User: The target is a phage tail protein from Pseudomonas.

Target sequence: MDVKALRVAAITLREKLEIYKRCDPDASILFLQLEGLLSRAEQGQITEMVEPRDIPGYKLFTETRLQSYKDLEAAYTDFYMELIEGRETEAYKMLAAKMAKG

Starting nanobody: QVQLQESGGGLVQPGGSLRLSCAASGFDIEYYLLYWVRQAPEKGLEWVSVIFGPLGKKYYADSVKGRFTVSRDNAKNTLYLQMNSLKPEDAAQYYCAKDERISPGRYRAVRGQGTQVTVSS

The predicted pose of the binder on its target:
């Protein structure tokens, strides 16, 4: 677990949620779903990979207009990727290699 | 036990279409990164497409963009690759894959047996 990268992603995601929850009640629901996980990540308390099925919030994105907030979606995706140690997967390495080719 | 089984390959003419299926068992595809790779004779494994995690974001190799579409049916636990405007260079054994954690920070691809796509006039 890259605890520092996870902390940065958690801080970024919390910042976006604080903005959007002021005007979208679905963002407030997403914040409530994630609050415990965000707090643990920010305090460096998550040291093991989190199982994808245990990470809340993805259905809320697909079932509401939250996907239209591209910066919120990107912040959630980055946080999710750090939680699952996604940068260590073969899928990510292949995608990252393609992007670096530029 | 994680298992993947590819199907839907076959012989088509250039410009034709095929839909590949990847039936998954032992896990719910909704939660995981799933991807298509292919291997042509005398070539290494080439990444084709990935459907990313729970948000379903899709990425494609430049060589297939605009022609191939990855999708999934979570109720059937099945991943699809719709291949349109097929070219001879698309002929390959196609595999679907999932990364499986073997230890902290270490992952390995799990693949099925593959399905053959042949494109010839």
């Amino acid at each position: 677990m890259d605890v520092k990268a996870l902390r940065v992603a958690a801080i970024t995601l919390r910042e976006k949620l604080e903005i959007y929850k002021r005007c979208d009640p679905d963002a407030s629901i997403l914040f409530l779903q994630l609050e415990g996980l965000l707090s643990r990540a920010e305090q460096g308390q998550i040291t093991e990979m989190v199982e994808p099925r245990d990470i809340p919030g993805y259905k809320l994105f697909t079932e509401t207009r939250l996907q239209s907030y591209k910066d919120l979606e990107a912040a959630y995706t980055d946080f999710y990727m750090e939680l699952i140690e996604g940068r260590e997967t073969e899928a990510y390495k292949m995608l990252a290699a393609k992007m670096a080719k530029g | 036990q994680v298992q993947l089984q590819e199907s839907g390959g076959g012989l088509v003419q250039p410009g034709g279409s095929l839909r590949l299926s990847c039936a998954a068992s032992g896990f719910d595809i909704e939660y995981y990164l799933l991807y298509w790779v292919r291997q042509a004779p005398e070539k290494g494994l080439e990444w084709v497409s990935v459907i990313f995690g729970p948000l379903g974001k899709k990425y494609y190799a430049d060589s297939v963009k605009g022609r191939f579409t990855v999708s999934r049916d979570n109720a059937k636990n099945t991943l699809y690759l719709q291949m349109n405007s097929l070219k001879p260079e698309d002929a390959a054994q196609y595999y679907c894959a999932k990364d499986e954690r073997i230890s902290p920070g270490r992952y390995r691809a799990v693949r099925g047996q593959g399905t053959q796509v042949t494109v010839s006039s």

Model: All the structures and binding changes discussed here are computational predictions, not experimental observations.

User: The first candidate makes two CDR1 replacements, Y32V and Y35K, numbering each chain sequentially. Binder Y32 rests on target P52, and binder Y35 on target A91 and M94. What is the net effect on binding?

Model: A predicted net loss, so the starting design remains the reference, the best so far. No reliable bound arrangement emerges. Removing two aromatic rings may cost nonpolar contact, but neither replacement can be blamed individually.

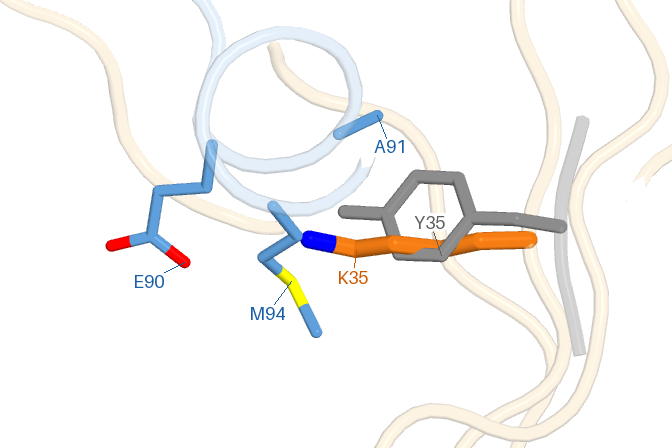
Y35K is shown near target E90, A91 and M94, with the old side chain gray, the new one orange and target residues blue. Here and below, any dashes link polar atoms that lie close in one sampled model; the discussion ignores those that don't recur across predictions.

User: In CDR2, F52 lies against target T77 and M81. Is F52I likely to make the binder stickier?

Model: No, predicted binding is about unchanged, and the reference stands. Isoleucine only grazes target M81 and L95, while binder Y107 gains a hydrogen bond to target E85, which may compensate.

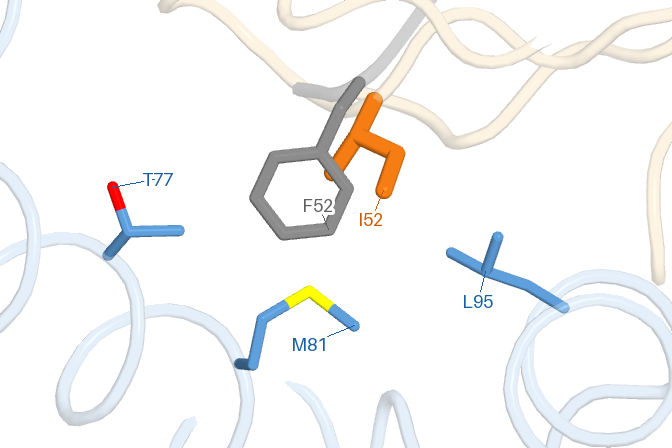
F52I is shown with target T77, M81 and L95.

User: In CDR3, Y107 hydrogen-bonds to the backbone of target I84 and touches target E85, E88 and T89. Would Y107R bind more strongly or more weakly?

Model: Neither; it seems equivalent in the predictions and is not kept. Arginine retains all those contacts except E85. Elsewhere, binder K57 reaches target E73, but binder L55 leaves target Y58 and binder D99 loses its bond to target A91. These shifts may balance out.

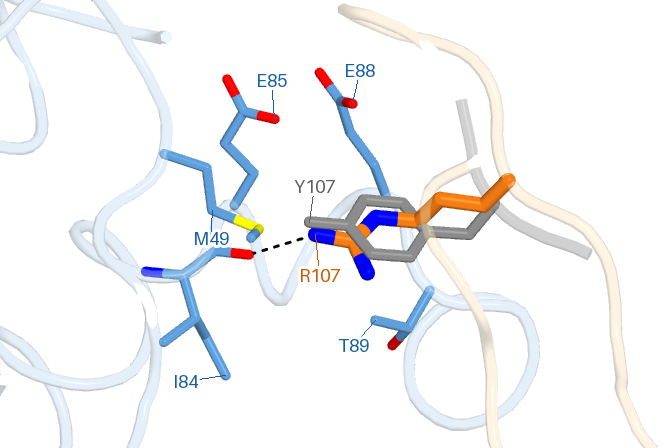
Y107R is shown with target M49, I84, E85, E88 and T89.

User: Does Y107I, replacing that same tyrosine, disrupt association?

Model: No, modelled association is essentially unaffected, and tyrosine stays. Isoleucine still touches target E88 and T89 without bonding to I84, which suggests that this hydrogen bond is dispensable.

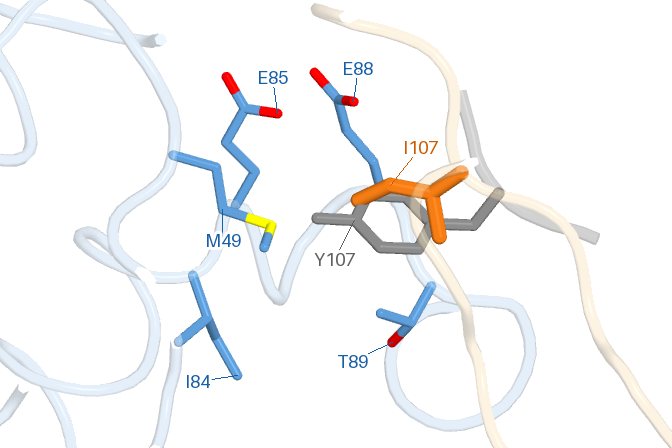
Y107I is shown with target M49, I84, E85, E88 and T89.

User: D99 in CDR3 touches target T89 and E90 and hydrogen-bonds to the backbone of E90 and A91. Is D99R together with Y107H an upgrade?

Model: No, it is a predicted downgrade, with no dependable placement on the target. Arginine cannot accept hydrogen bonds from backbone amides as aspartate does. That makes D99R the likelier cause, though this candidate does not isolate it.

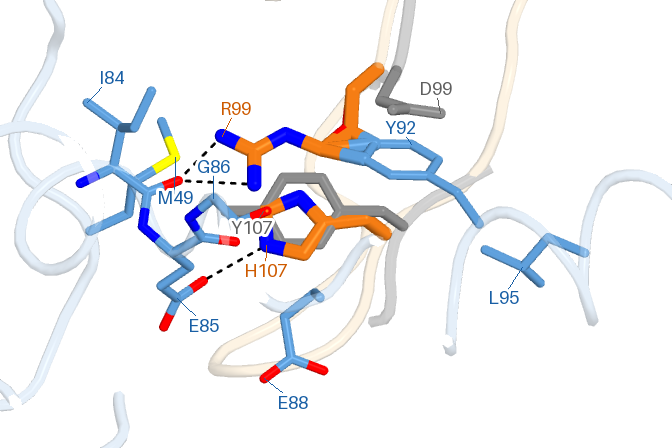
D99R and Y107H are shown with target M49, I84, E85, G86, E88, Y92 and L95.

User: Could Y35V alone, removing the ring beside target A91 and M94, cost the binder some grip?

Model: Yes, the predicted grip loosens, and the bound arrangement is uncertain. Valine is hydrophobic but probably too short to cover the helix surface that tyrosine reaches.

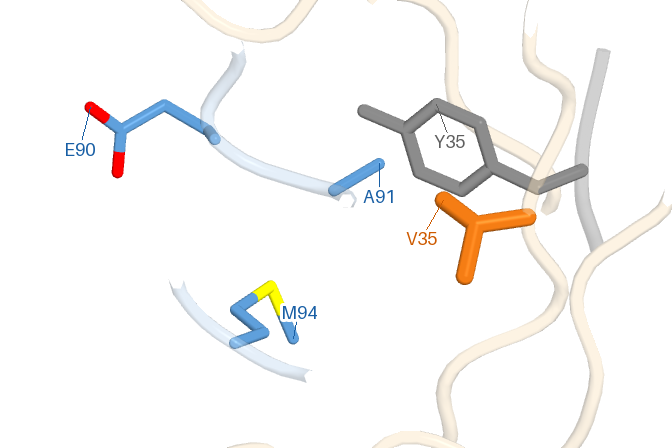
Y35V is shown with target E90, A91 and M94.

User: G53 in CDR2 makes no consistent target contact. What is the net effect of G53P?

Model: A large predicted gain, and this candidate becomes the reference. Proline settles against target Y80 and M81. Binder F52 trades target T77 for Y92 and L95, and binder P54 adds target Y76, although binder Y31 loses target R53 and Y58. Proline probably supplies nonpolar surface while stiffening the loop in a shape that fits.

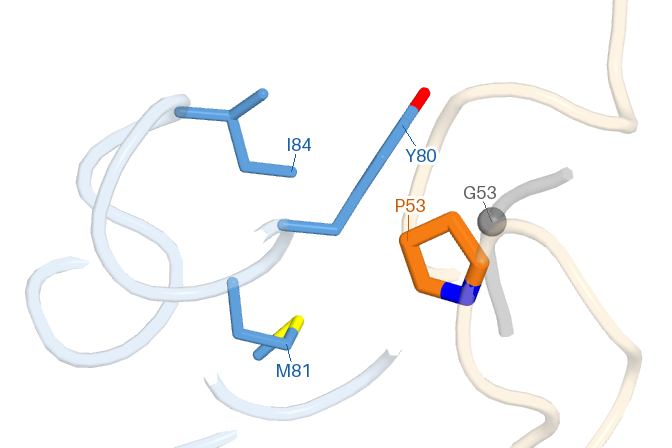
G53P is shown with target Y80, M81 and I84.

User: Binder Y32 leans on target P52. Is Y32M likely to make the new reference stickier?

Model: No, it is predicted to be less sticky. Methionine finds no lasting contact, and binder P53 loses target M81, despite added CDR3 hydrogen bonds. A flat ring likely suits the target's proline better than a flexible chain does.

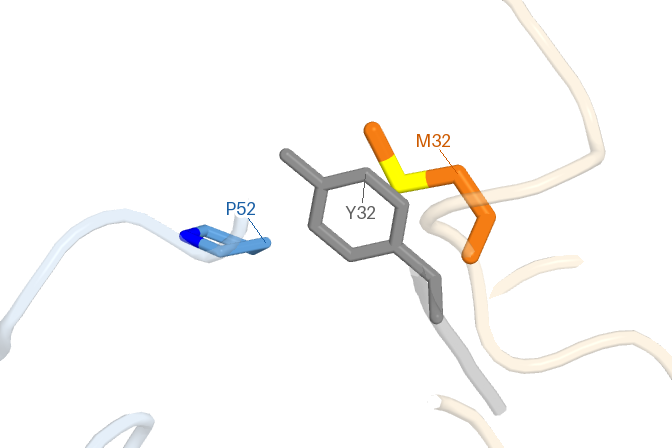
Y32M is shown with target P52.

User: Binder F52 now touches target M81, Y92 and L95, and binder P54 touches target Y58, Y76 and Y80. Would F52H with P54W make a stronger or weaker candidate?

Model: Much weaker, the predictions suggest, with no convincing complex. Histidine brings polarity to a hydrophobic patch, and tryptophan may crowd the target's tyrosines. Either or both could be responsible.

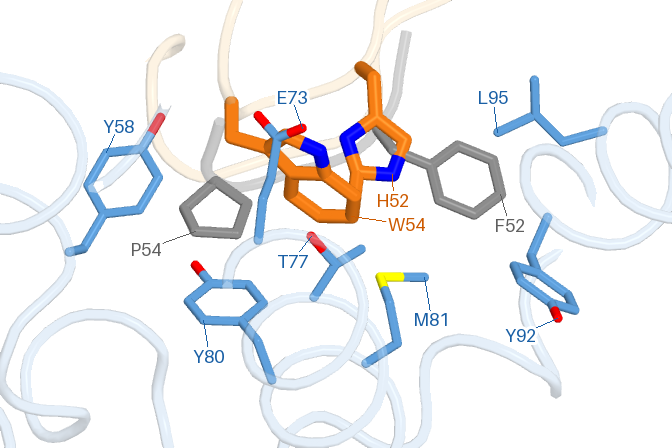
P54W and F52H are shown with target Y58, E73, T77, Y80, M81, Y92 and L95.

User: Does D99N, altering the aspartate bonded to the backbone of target E90 and A91, disrupt association?

Model: Yes, predicted association is severely disrupted. Asparagine touches only target T89, and both hydrogen bonds vanish. Since size barely changes, the negative charge probably matters: a carboxylate suits the exposed backbone amides at the start of a helix.

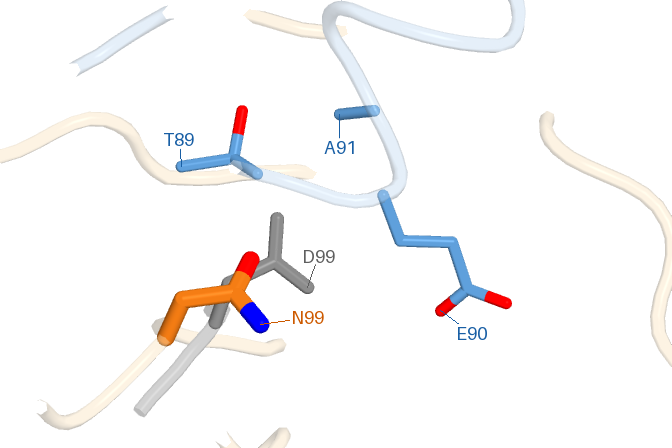
D99N is shown with target T89, E90 and A91.

User: L33 in CDR1 sits against target M81 and A91. Is L33Q an upgrade?

Model: No, it is a computed downgrade. Glutamine keeps target A91 and hydrogen-bonds to T89, but loses M81. The new bond may not repay the cost of burying a polar group.

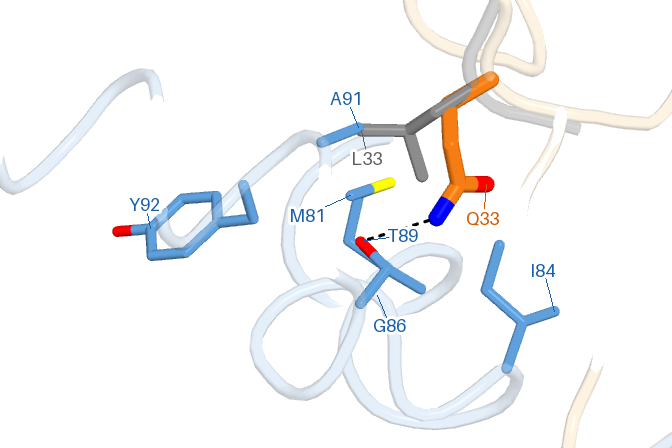
L33Q is shown with target M81, I84, G86, T89, A91 and Y92.

User: Y31 in CDR1 touches target P52 and bonds through its backbone to target Y80, while S103 in CDR3 has no stable contact. Could Y31F with S103G cost some grip?

Model: No, the modelled grip tightens, and both replacements join G53P in the reference. Phenylalanine keeps those contacts and adds target Y58, while glycine stays clear of the target. Binder Y107 regains its bond to target I84, and binder N74 loses one to target Y58. Better ring packing or an easier CDR3 turn could explain the gain, so neither replacement gets sole credit.

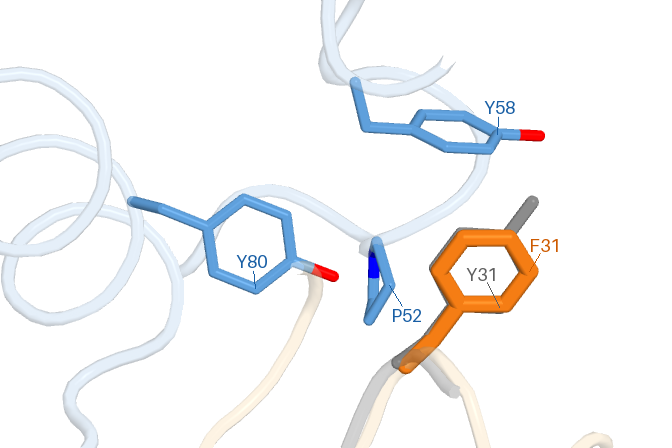
Y31F is shown with target P52, Y58 and Y80.

User: Y59 in CDR2 rests on target L95. What is the net effect of Y59N?

Model: A net loss in predicted binding. Asparagine still touches target L95, so the contacts alone do not explain it.

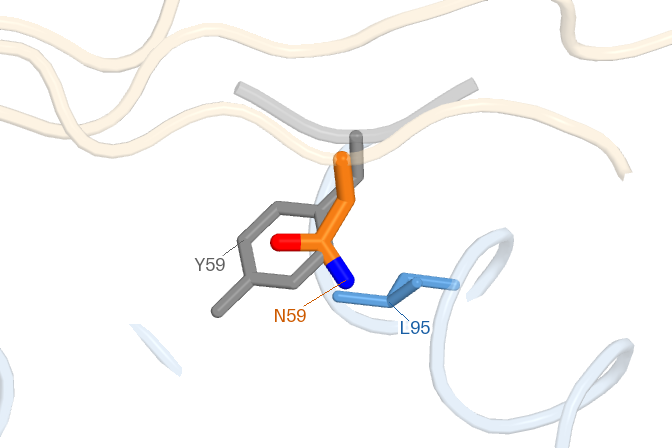
Y59N is shown with target L95.

User: Binder F31 touches target P52 and Y58, with its backbone bonded to target Y80. Is F31V likely to be stickier?

Model: No, binding is expected to stay about the same, and phenylalanine remains. Valine preserves all these contacts, so a ring seems unnecessary here.

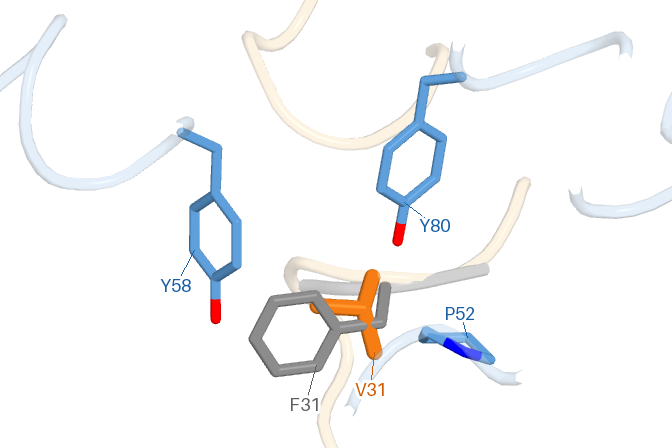
F31V is shown with target P52, Y58 and Y80.

User: V50 in CDR2 just brushes target A91 and L95, while binder D99 holds the target backbone at E90 and A91. Would V50L with D99V be stronger or weaker?

Model: Far weaker by prediction, with no trustworthy bound structure. Valine cannot make aspartate's side-chain hydrogen bonds, which fits the D99N result, though crowding by the larger leucine could contribute.

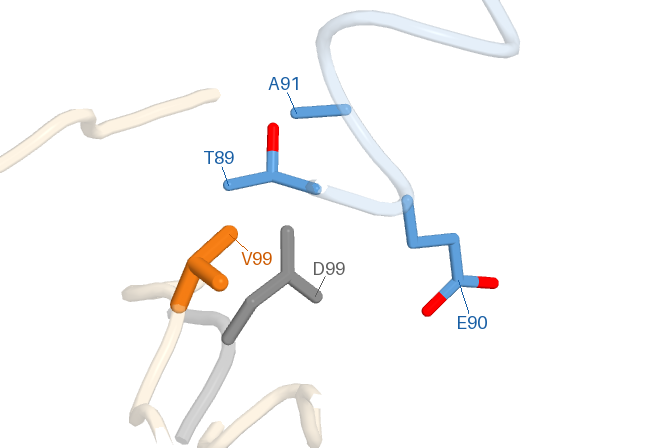
D99V is shown with target T89, E90 and A91.

User: Does L33I, reshaping the side chain against target M81 and A91, disrupt association?

Model: Yes, computed association suffers. Isoleucine keeps both contacts and adds target T89, while polar contacts in CDR3 rearrange. None of this clearly explains the loss; branching nearer the backbone may simply fit less well.

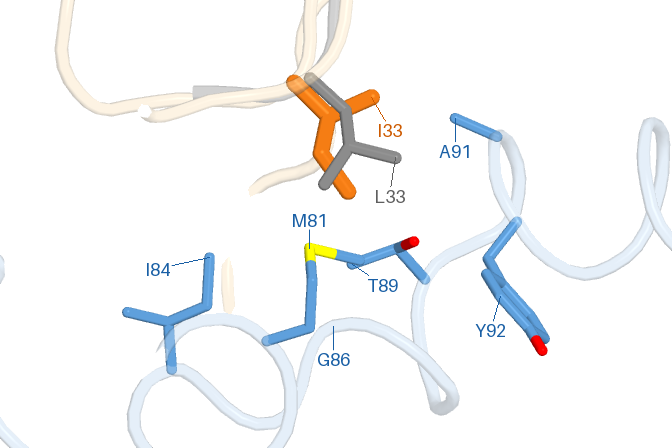
L33I is shown with target M81, I84, G86, T89, A91 and Y92.

User: Binder P53 lies against target Y80 and M81. Is P53I an upgrade?

Model: No, it is a predicted downgrade. Isoleucine touches target Y80 and I84 but misses M81. Among other shifts, binder F31 loses its bond to target Y80, and binder L33 leaves target M81. Proline's constraint on the loop probably matters beyond its hydrophobicity.

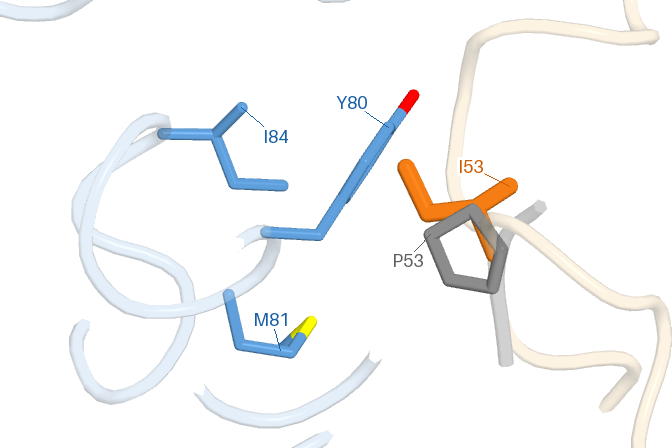
P53I is shown with target Y80, M81 and I84.

User: Could Y59L, replacing the tyrosine against target L95, cost some grip?

Model: Yes, the predicted grip loosens sharply. Leucine still meets target L95, but binder L33, F52 and Y107 lose their links to target A91, Y92 and I84, respectively, despite some new contacts nearby. Together with Y59N, this suggests that tyrosine's broad ring helps seat the binder.

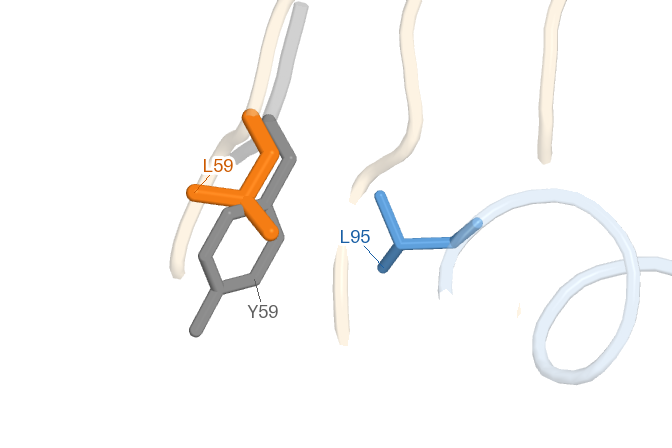
Y59L is shown with target L95.

User: K57 in CDR2 has no persistent target contact. What is the net effect of K57I?

Model: A predicted net gain, making this candidate the reference. Isoleucine nestles against target E73 and T77, and binder F52 regains target T77. A compact nonpolar side chain probably settles on this helix more readily than a mobile lysine, even beside a glutamate.

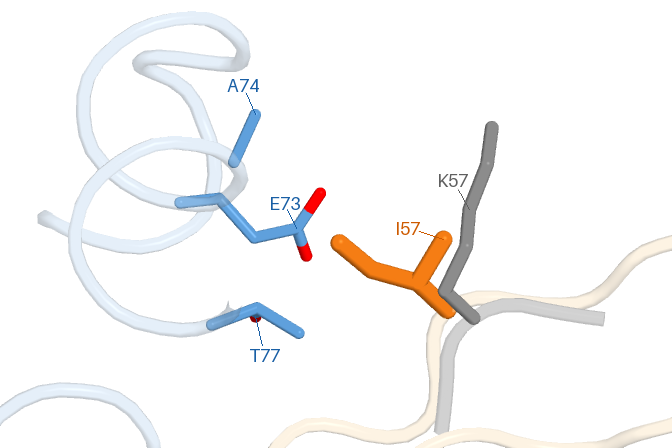
K57I is shown with target E73, A74 and T77.

User: Which design is best overall?

Model: The one carrying Y31F, G53P, K57I and S103G. Its predicted binding is far better than the starting design's, and its interface is modelled with confidence.

Final sequence: QVQLQESGGGLVQPGGSLRLSCAASGFDIEFYLLYWVRQAPEKGLEWVSVIFPPLGIKYYADSVKGRFTVSRDNAKNTLYLQMNSLKPEDAAQYYCAKDERIGPGRYRAVRGQGTQVTVSS

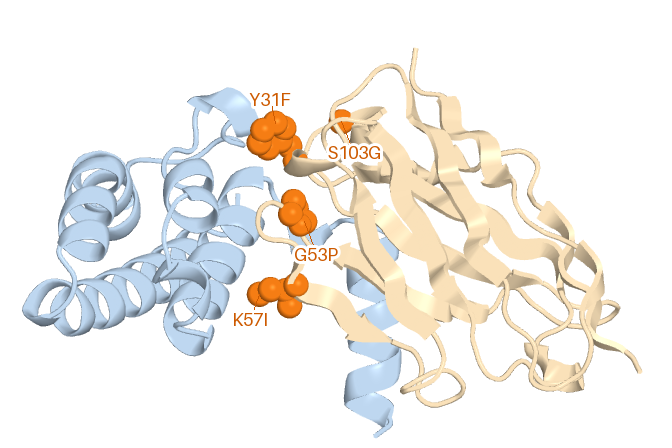
The final complex shows the target in pale blue and the binder in pale orange, with side chains that differ from the start as orange spheres.

User: What does this target want from a binder?

Model: The predictions favor a firm, hydrophobic CDR2. Binder P53 and P54 fit against target Y80 and its neighbors, supported by binder F52 and L55, while binder I57 extends the patch over target E73 and T77. In CDR3, they favor aspartate at 99 to engage the target backbone at E90 and A91. They also favor binder tyrosines at 32, 35 and 59, facing target P52, A91 and L95, respectively, and leucine at binder position 33.

Other binder positions appear more forgiving: 31 accepts valine and, in the starting design, 107 accepts arginine or isoleucine and 52 accepts isoleucine. The predictions argue against removing the charge at 99, giving up proline at 53, combining histidine at 52 with tryptophan at 54, or trading the tyrosines at 32, 35 and 59 for nonaromatic side chains. Even close substitutes such as D99N and L33I are expected to weaken binding.